# Antibody substitutions against a DUF2789 domain-containing protein

We began with an antibody Fv whose VH and VL loops lay across a patch of helices and loops on a DUF2789 domain-containing protein from Gammaproteobacteria. All structures and outcomes here were predicted computationally, and none was measured in an experiment.

Target: MLGDIEYNINELFKQLGLECSDEAVDTFIKANQLPEEVKLVEAPFWTEQQRAFLKEEYKLDAVWTGPIDELNSRLHSDNMQN

Starting design: VH: EVQLEQSGAELMKPGASVKISCKATGYSITKSAMEWIKQRPGHSLEWIGEIFTYNGIIYYNEKVKGKVTFTADASSNTAYMQLSSLTSEDSAVYYCARRSFYGSYWGQGTTLTVSS VL: DIELTQSPATLSVTPGDSVSLSCRASQSVFDFLHWYQQKSHESPRLLIKYADELESGIPSRFSGSGSGTDFTLSINSVETEDFGVYFCQQTLSTTHTFGGGTKLDIK

Co-folded model of the target and the binder:
């Protein structure tokens, strides 16, 4: 067990080296919407380390899977537009 | 079904410019990204760059910076690659390709021959 | 740029043989490594994505393994339609790169 650490989207942003307040998370998500065809890990705005972290933690079914699913869903929330 | 149809072969003189088209059918170019790849005879595949056609972000291989320009036209659902100041080193087959969550799709290739 | 070195450059086999093709990266690409097949006068075709994920429509005799710097494409019981050139590609970095290719020839 990893103890009582809460693994949420704000902590995910912190792990990615991004500003992690609720406002910063919302701003990032609004600014970086992805169309359905663009996979989360293939988005243009990740660094190599960020891209690797997202892929590896999701593949390992680690504690970050939930927050990564949330991020992926929210980054694709506008894919019905256009 | 998704298809990428490229413009036909080009025979060009050194110093000229050429624009290769890649028309998409079966999906909207404005919701995707497009890569361009070069292959000279007897050589490997060379990544030229990509355009995220949904938002206009472009990445060029540093080796082709200044020679290549990517554009896209939503109304015709077509991506373009322009090559300028042609030399014999530009003689190659050029591919457009779309990698998406749903699969990988390649154009049929456009042969460019630059000769004096 | 991340360099990909493929070996061997050419591999001659008889249909029915099983083979392994190697791709080595100059630095870790984690599992952001993909395999393509190119037959004469054709566009490349994706076989394996993310090191070991078989692309839809690709025969199960193809498989991929590895992570980090050392990757293998395996073909179990080569068929005559498998002859051609195989390329690896990394997509971890912004500048994507391809290996030099392995030509699979009939013996």

Numbering runs sequentially along each chain. Antibody residues carry VH or VL, and all others belong to the target. The third VH loop met acidic E36 and E37, while the second gathered around P44. VL covered the helical face from E48 to K59, offering acidic side chains to K55 and K59.

1. Our first candidate was VH R99F, replacing a third-loop arginine that only grazed E42. It was strongly disfavored by the calculation, and no reliable pose emerged. So faint a contact hardly explains that, though positive charge may have mattered near this acidic surface.

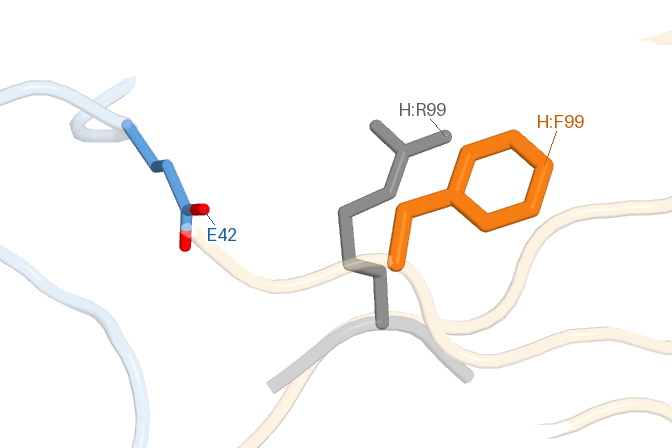
VH R99F beside target E42, with the old side chain gray, the new one orange and the target blue. Dashes in these pictures mark polar contacts in a single prediction; the text counts only contacts that most of the models share.

2. Next came VL D52W + VL T91Y. The aspartate formed a salt bridge with K59, and the threonine brushed R51. The pair came out far behind the starting design, with no dependable placement. Either the lost charge pairing or the added aromatic bulk could have been responsible.

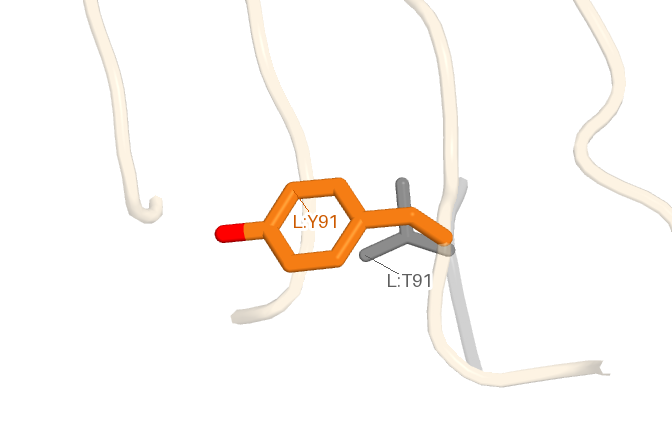
VL T91Y, with no target residue near enough to be drawn.

3. VH R99L put leucine in place of the arginine at the edge of E42. This was predicted to destabilize the complex greatly, leaving the pose uncertain. Aromatic and aliphatic replacements had now fared alike, suggesting that hydrophobic bulk could not stand in for charge.

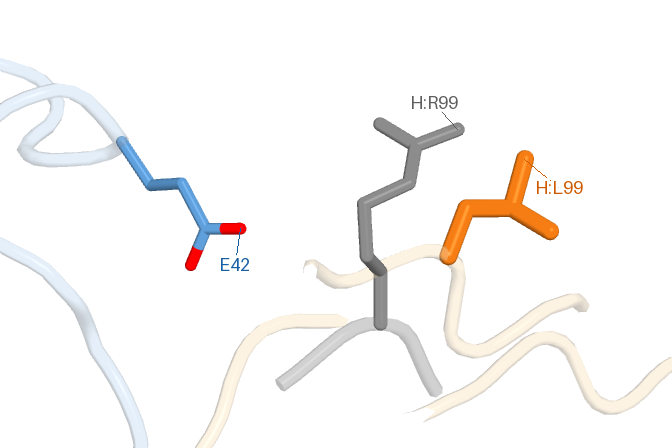
VH R99L near target E42.

4. In the second VL loop, VL Y50R replaced a tyrosine that hydrogen-bonded to E42 and rested against K55. The candidate fell far behind in the prediction and could not be placed reliably. Arginine might have suited E42, but it probably sacrificed ring packing and brought unwelcome positive charge toward K55.

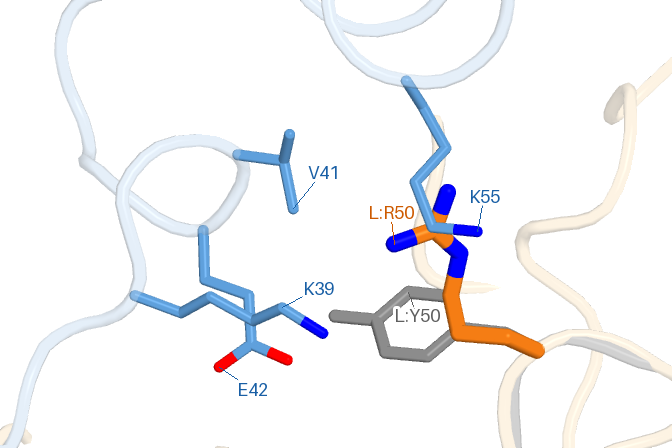
VL Y50R laid onto the earlier pose, with target K39, V41, E42 and K55.

5. VH F101Q changed a third-loop residue that lay against E37 and K39 and shared a backbone hydrogen bond with E37. The calculation favored it, making it the best design so far. Glutamine kept those contacts and added a hydrogen bond to the backbone of E36. Its amide probably suited this polar loop better than a phenyl ring did.

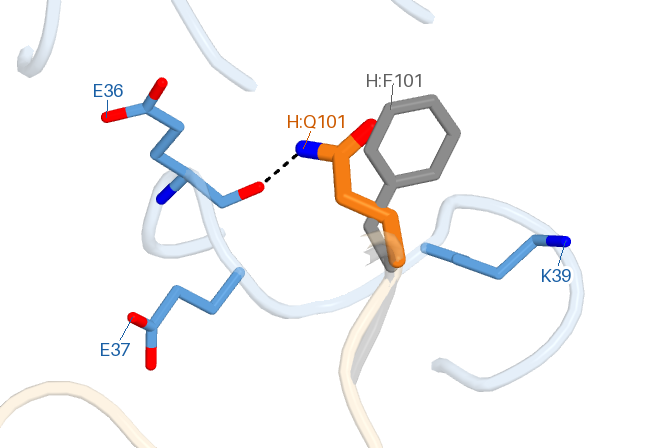
VH F101Q with target E36, E37 and K39.

6. On that new background, VH S100I replaced a small serine nestled against E37. It was predicted to destabilize the complex severely, and gave no trustworthy pose. A branched hydrophobic side chain may have been too large or too nonpolar beside the carboxylate.

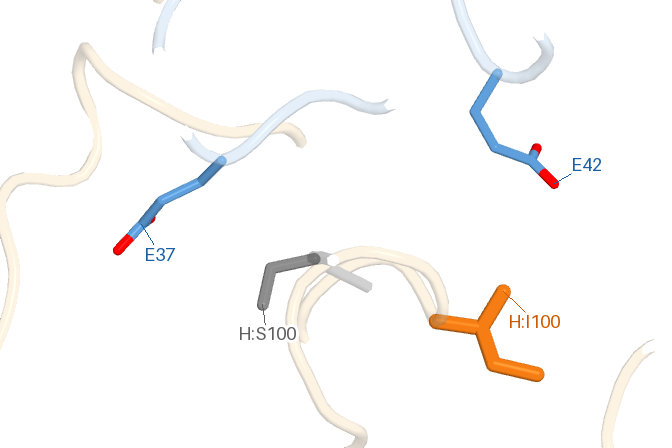
VH S100I laid onto the earlier pose, with target E37 and E42.

7. VL F30Y added a hydroxyl to a first-loop ring lying on A52 and E56. The prediction was essentially unchanged, so phenylalanine stayed. Tyrosine touched the same residues, apparently gaining nothing from its hydroxyl, while VH S100 lost its packing against E37.

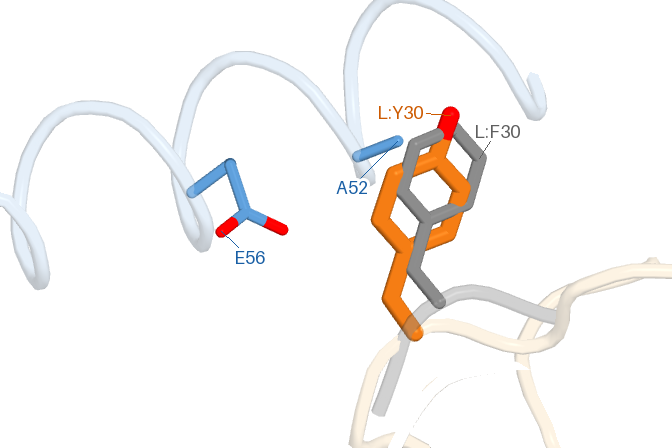
VL F30Y against target A52 and E56.

8. VH R98Y exchanged an arginine that formed a salt bridge with E37. It came out about level and was not kept. Tyrosine leaned on E37, VH Q101 stopped packing there, and VL K49 sat near the like-charged K39. The salt bridge seemed replaceable, perhaps because ring packing compensated.

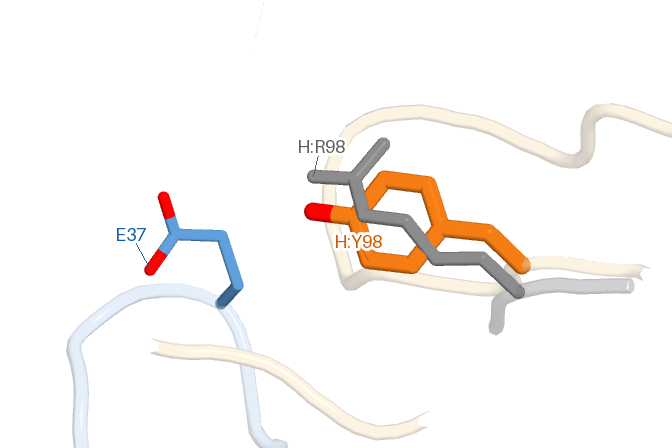
VH R98Y beside target E37.

9. VH F52M + VL Y50F altered both chains. The phenylalanine rested on P44, while the tyrosine lay against K39 and K55 and hydrogen-bonded to E42. The calculation heavily disfavored the pair and found no secure pose. Losing the hydroxyl's bond to E42 was a plausible cause, but so was losing the ring on P44.

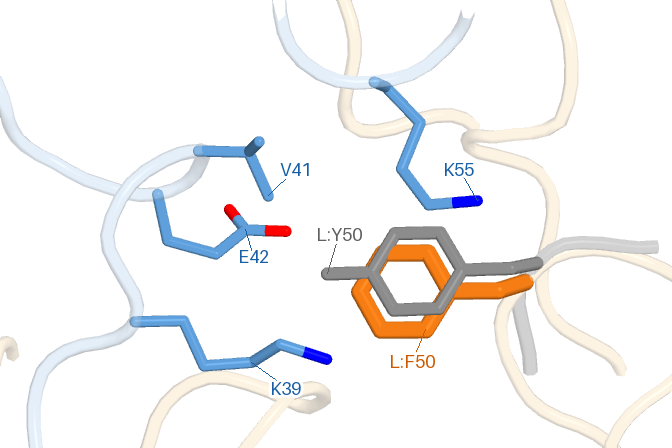
VL Y50F laid onto the earlier pose, with target K39, V41, E42 and K55.

10. VH F52L + VL F32Y changed the ring on P44 and another that contacted V41, R51 and K55. This candidate came out far behind, its placement unresolved. Leucine may have covered the proline poorly, or the new hydroxyl may have lacked room; the effects could not be separated.

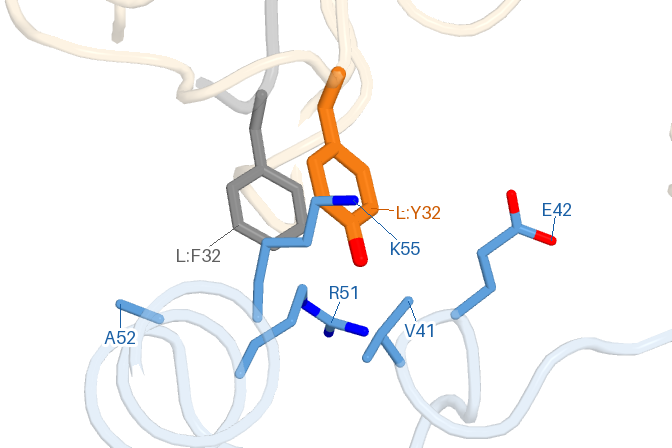
VL F32Y among target V41, E42, R51, A52 and K55.

11. Then came VH I29L + VH Y59F. The first-loop isoleucine had no consistent target contact, while the tyrosine lay on P44 and hydrogen-bonded to its backbone. Together they were predicted to stabilize the complex, and both joined VH F101Q in the best design so far. Leucine still made no regular contact, phenylalanine kept the packing without the bond, and VH R99 now pressed against E42. A subtle settling of the loops might explain the gain, but neither substitution could be credited alone.

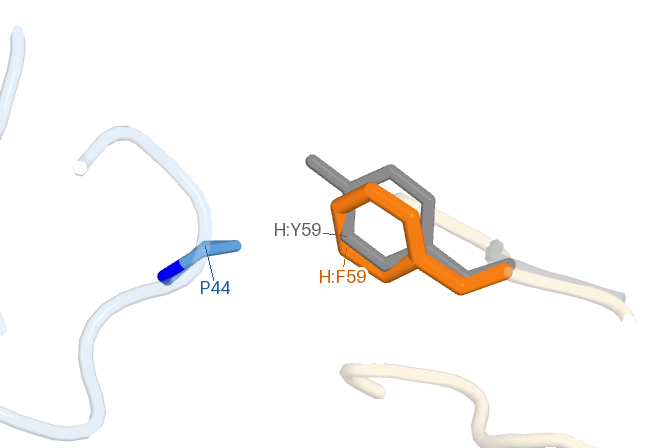
VH Y59F against target P44.

12. VH R99K replaced the arginine, which by now both packed against E42 and formed a salt bridge with it. The calculation showed no real preference, and arginine remained. Lysine kept the packing but not the bridge. Set beside phenylalanine and leucine, this suggested that a flexible, positive side chain mattered more than the particular bond.

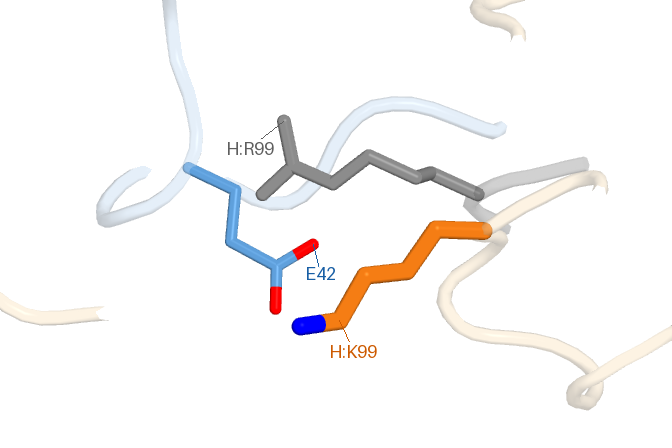
VH R99K near target E42.

13. VL Y50L removed the ring lying against K39 and K55, along with its hydrogen bond to E42. It was predicted to destabilize the complex sharply, and no convincing pose appeared. The site seemed to need tyrosine's flat ring, its hydroxyl, or both.

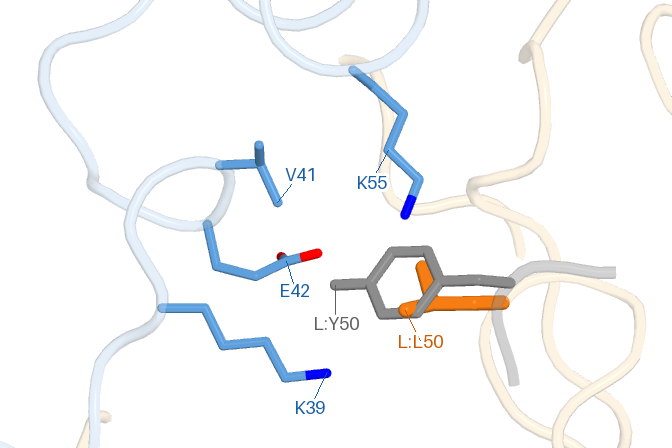
VL Y50L with target K39, V41, E42 and K55.

14. VH Q101N + VL T91L changed both third loops. The glutamine bonded to the backbones of E36 and E37 and packed against E37 and K39; the threonine skimmed E42 and R51. The pair was strongly disfavored. Asparagine held on to E36 and K39 but lost E37, and leucine only brushed R51. The shorter amide may have loosened the hold on the loop, though leucine could have contributed.

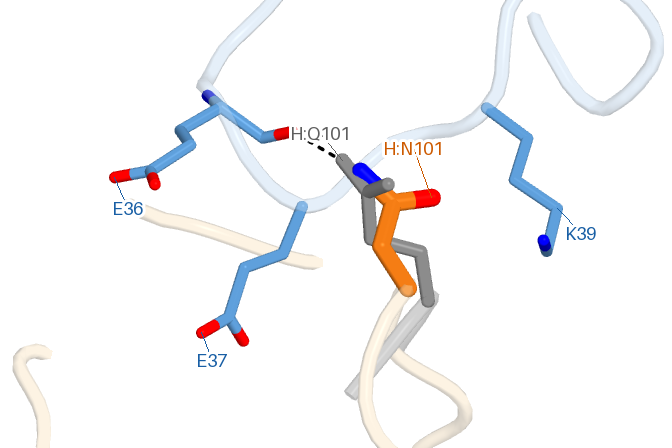
VH Q101N with target E36, E37 and K39.

15. VH S32E replaced a first-loop serine that hydrogen-bonded to E37. It came out behind in the prediction. Glutamate still touched E37, but a hydrogen bond had given way to neighboring negative charges, which probably repelled each other.

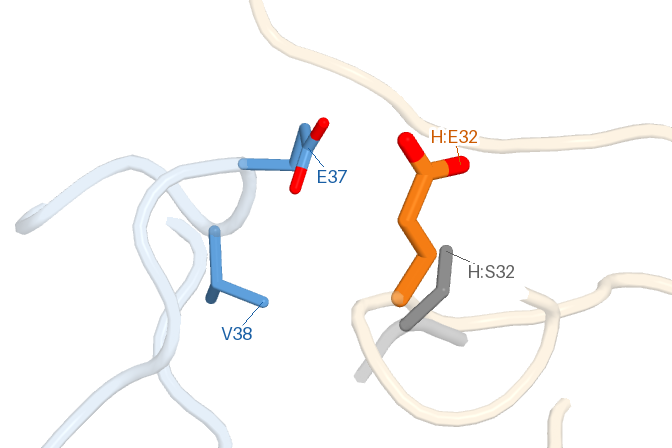
VH S32E beside target E37 and V38.

16. VH K31S + VH Y54I changed a lysine that touched N82 and bonded to its backbone, and a tyrosine covering P35 and V38. This candidate fell far behind. Serine made backbone bonds with E36 and E37, while isoleucine kept only P35. Elsewhere, VH F52 reached V38 and VH S100 bonded to E37, but VH S32 lost its bond to E37, VH I57 left P44, and VH R99 lost its salt bridge. The new contacts apparently did not repay those losses.

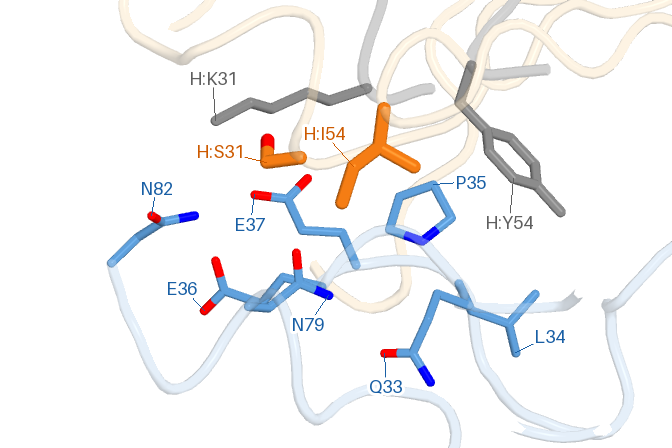
VH K31S + VH Y54I with target Q33 through E37, N79 and N82.

17. VH K31R exchanged that same lysine at N82 for another positive residue. The result was roughly a tie, so lysine stayed. Arginine merely grazed P35, E36 and E37, suggesting that the contact with N82 had been worth little.

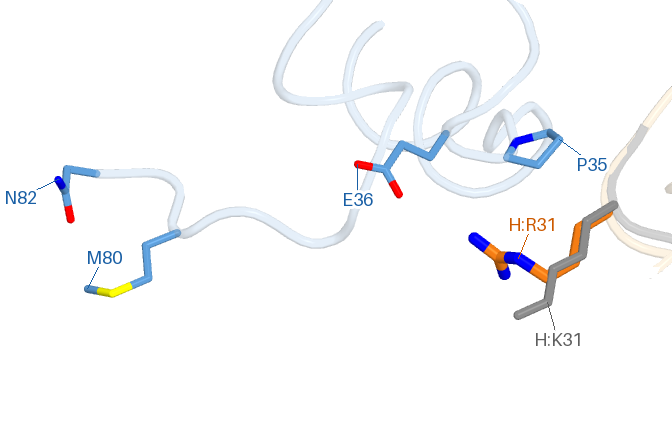
VH K31R with target P35, E36, M80 and N82.

18. VL F30V shrank the side chain resting on A52 and E56. It came out ahead in the prediction and was kept. Valine touched the same residues, while VL Q27 gained a hydrogen bond to E48 and VL L92 packed against R51. Packing was lost between VH R99 and E42, and between VL S93 and E48. The smaller residue may have let VL settle more comfortably on the helix.

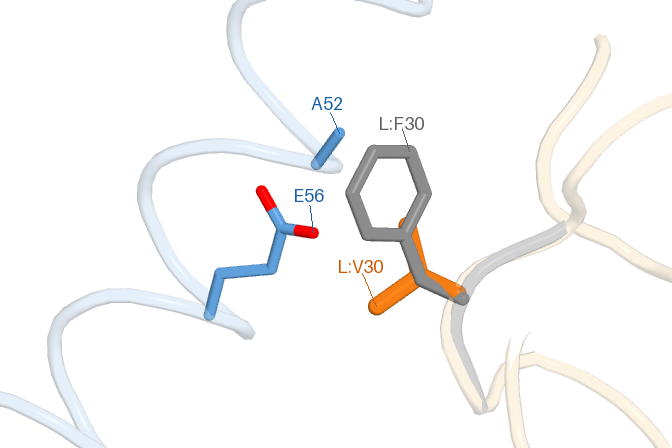
VL F30V against target A52 and E56.

The best design overall carried VH I29L + VH Y59F + VH F101Q + VL F30V. It came out far ahead of the start, with a confidently predicted interface.

Final design: VH: EVQLEQSGAELMKPGASVKISCKATGYSLTKSAMEWIKQRPGHSLEWIGEIFTYNGIIFYNEKVKGKVTFTADASSNTAYMQLSSLTSEDSAVYYCARRSQYGSYWGQGTTLTVSS VL: DIELTQSPATLSVTPGDSVSLSCRASQSVVDFLHWYQQKSHESPRLLIKYADELESGIPSRFSGSGSGTDFTLSINSVETEDFGVYFCQQTLSTTHTFGGGTKLDIK

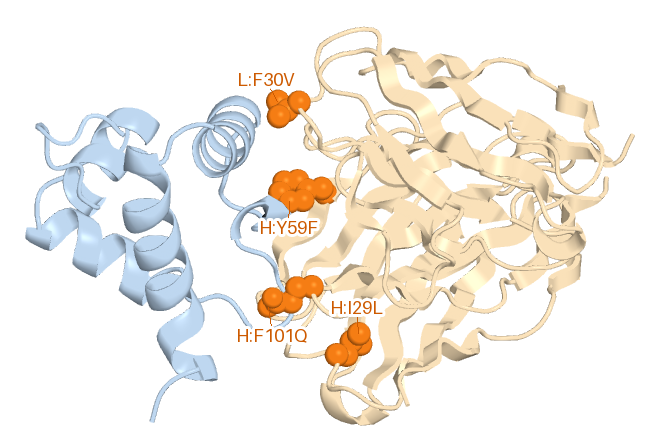
The final complex, with the target pale blue, the antibody pale orange and the changed side chains as orange spheres.

So what did this target want? Around E36, E37 and E42, the predictions favored polar and positive partners: glutamine at VH 101, small serines at VH 32 and VH 100, and arginine or lysine at VH 99. VH 98 accepted arginine or tyrosine. Over P35, V38 and P44, they favored designs with aromatic rings at VH 52, VH 54 and VH 59, although those positions were changed only in pairs.

On the helical side, they favored tyrosine at VL 50 and compact valine at VL 30. VL F32 and VL L92 supplied packing and VL D31 paired with K55 and K59, but none was tested alone. The choices to avoid, by these predictions, were hydrophobic residues at VH 99 or VH 100, an acid at VH 32 facing E37, and giving up VL Y50.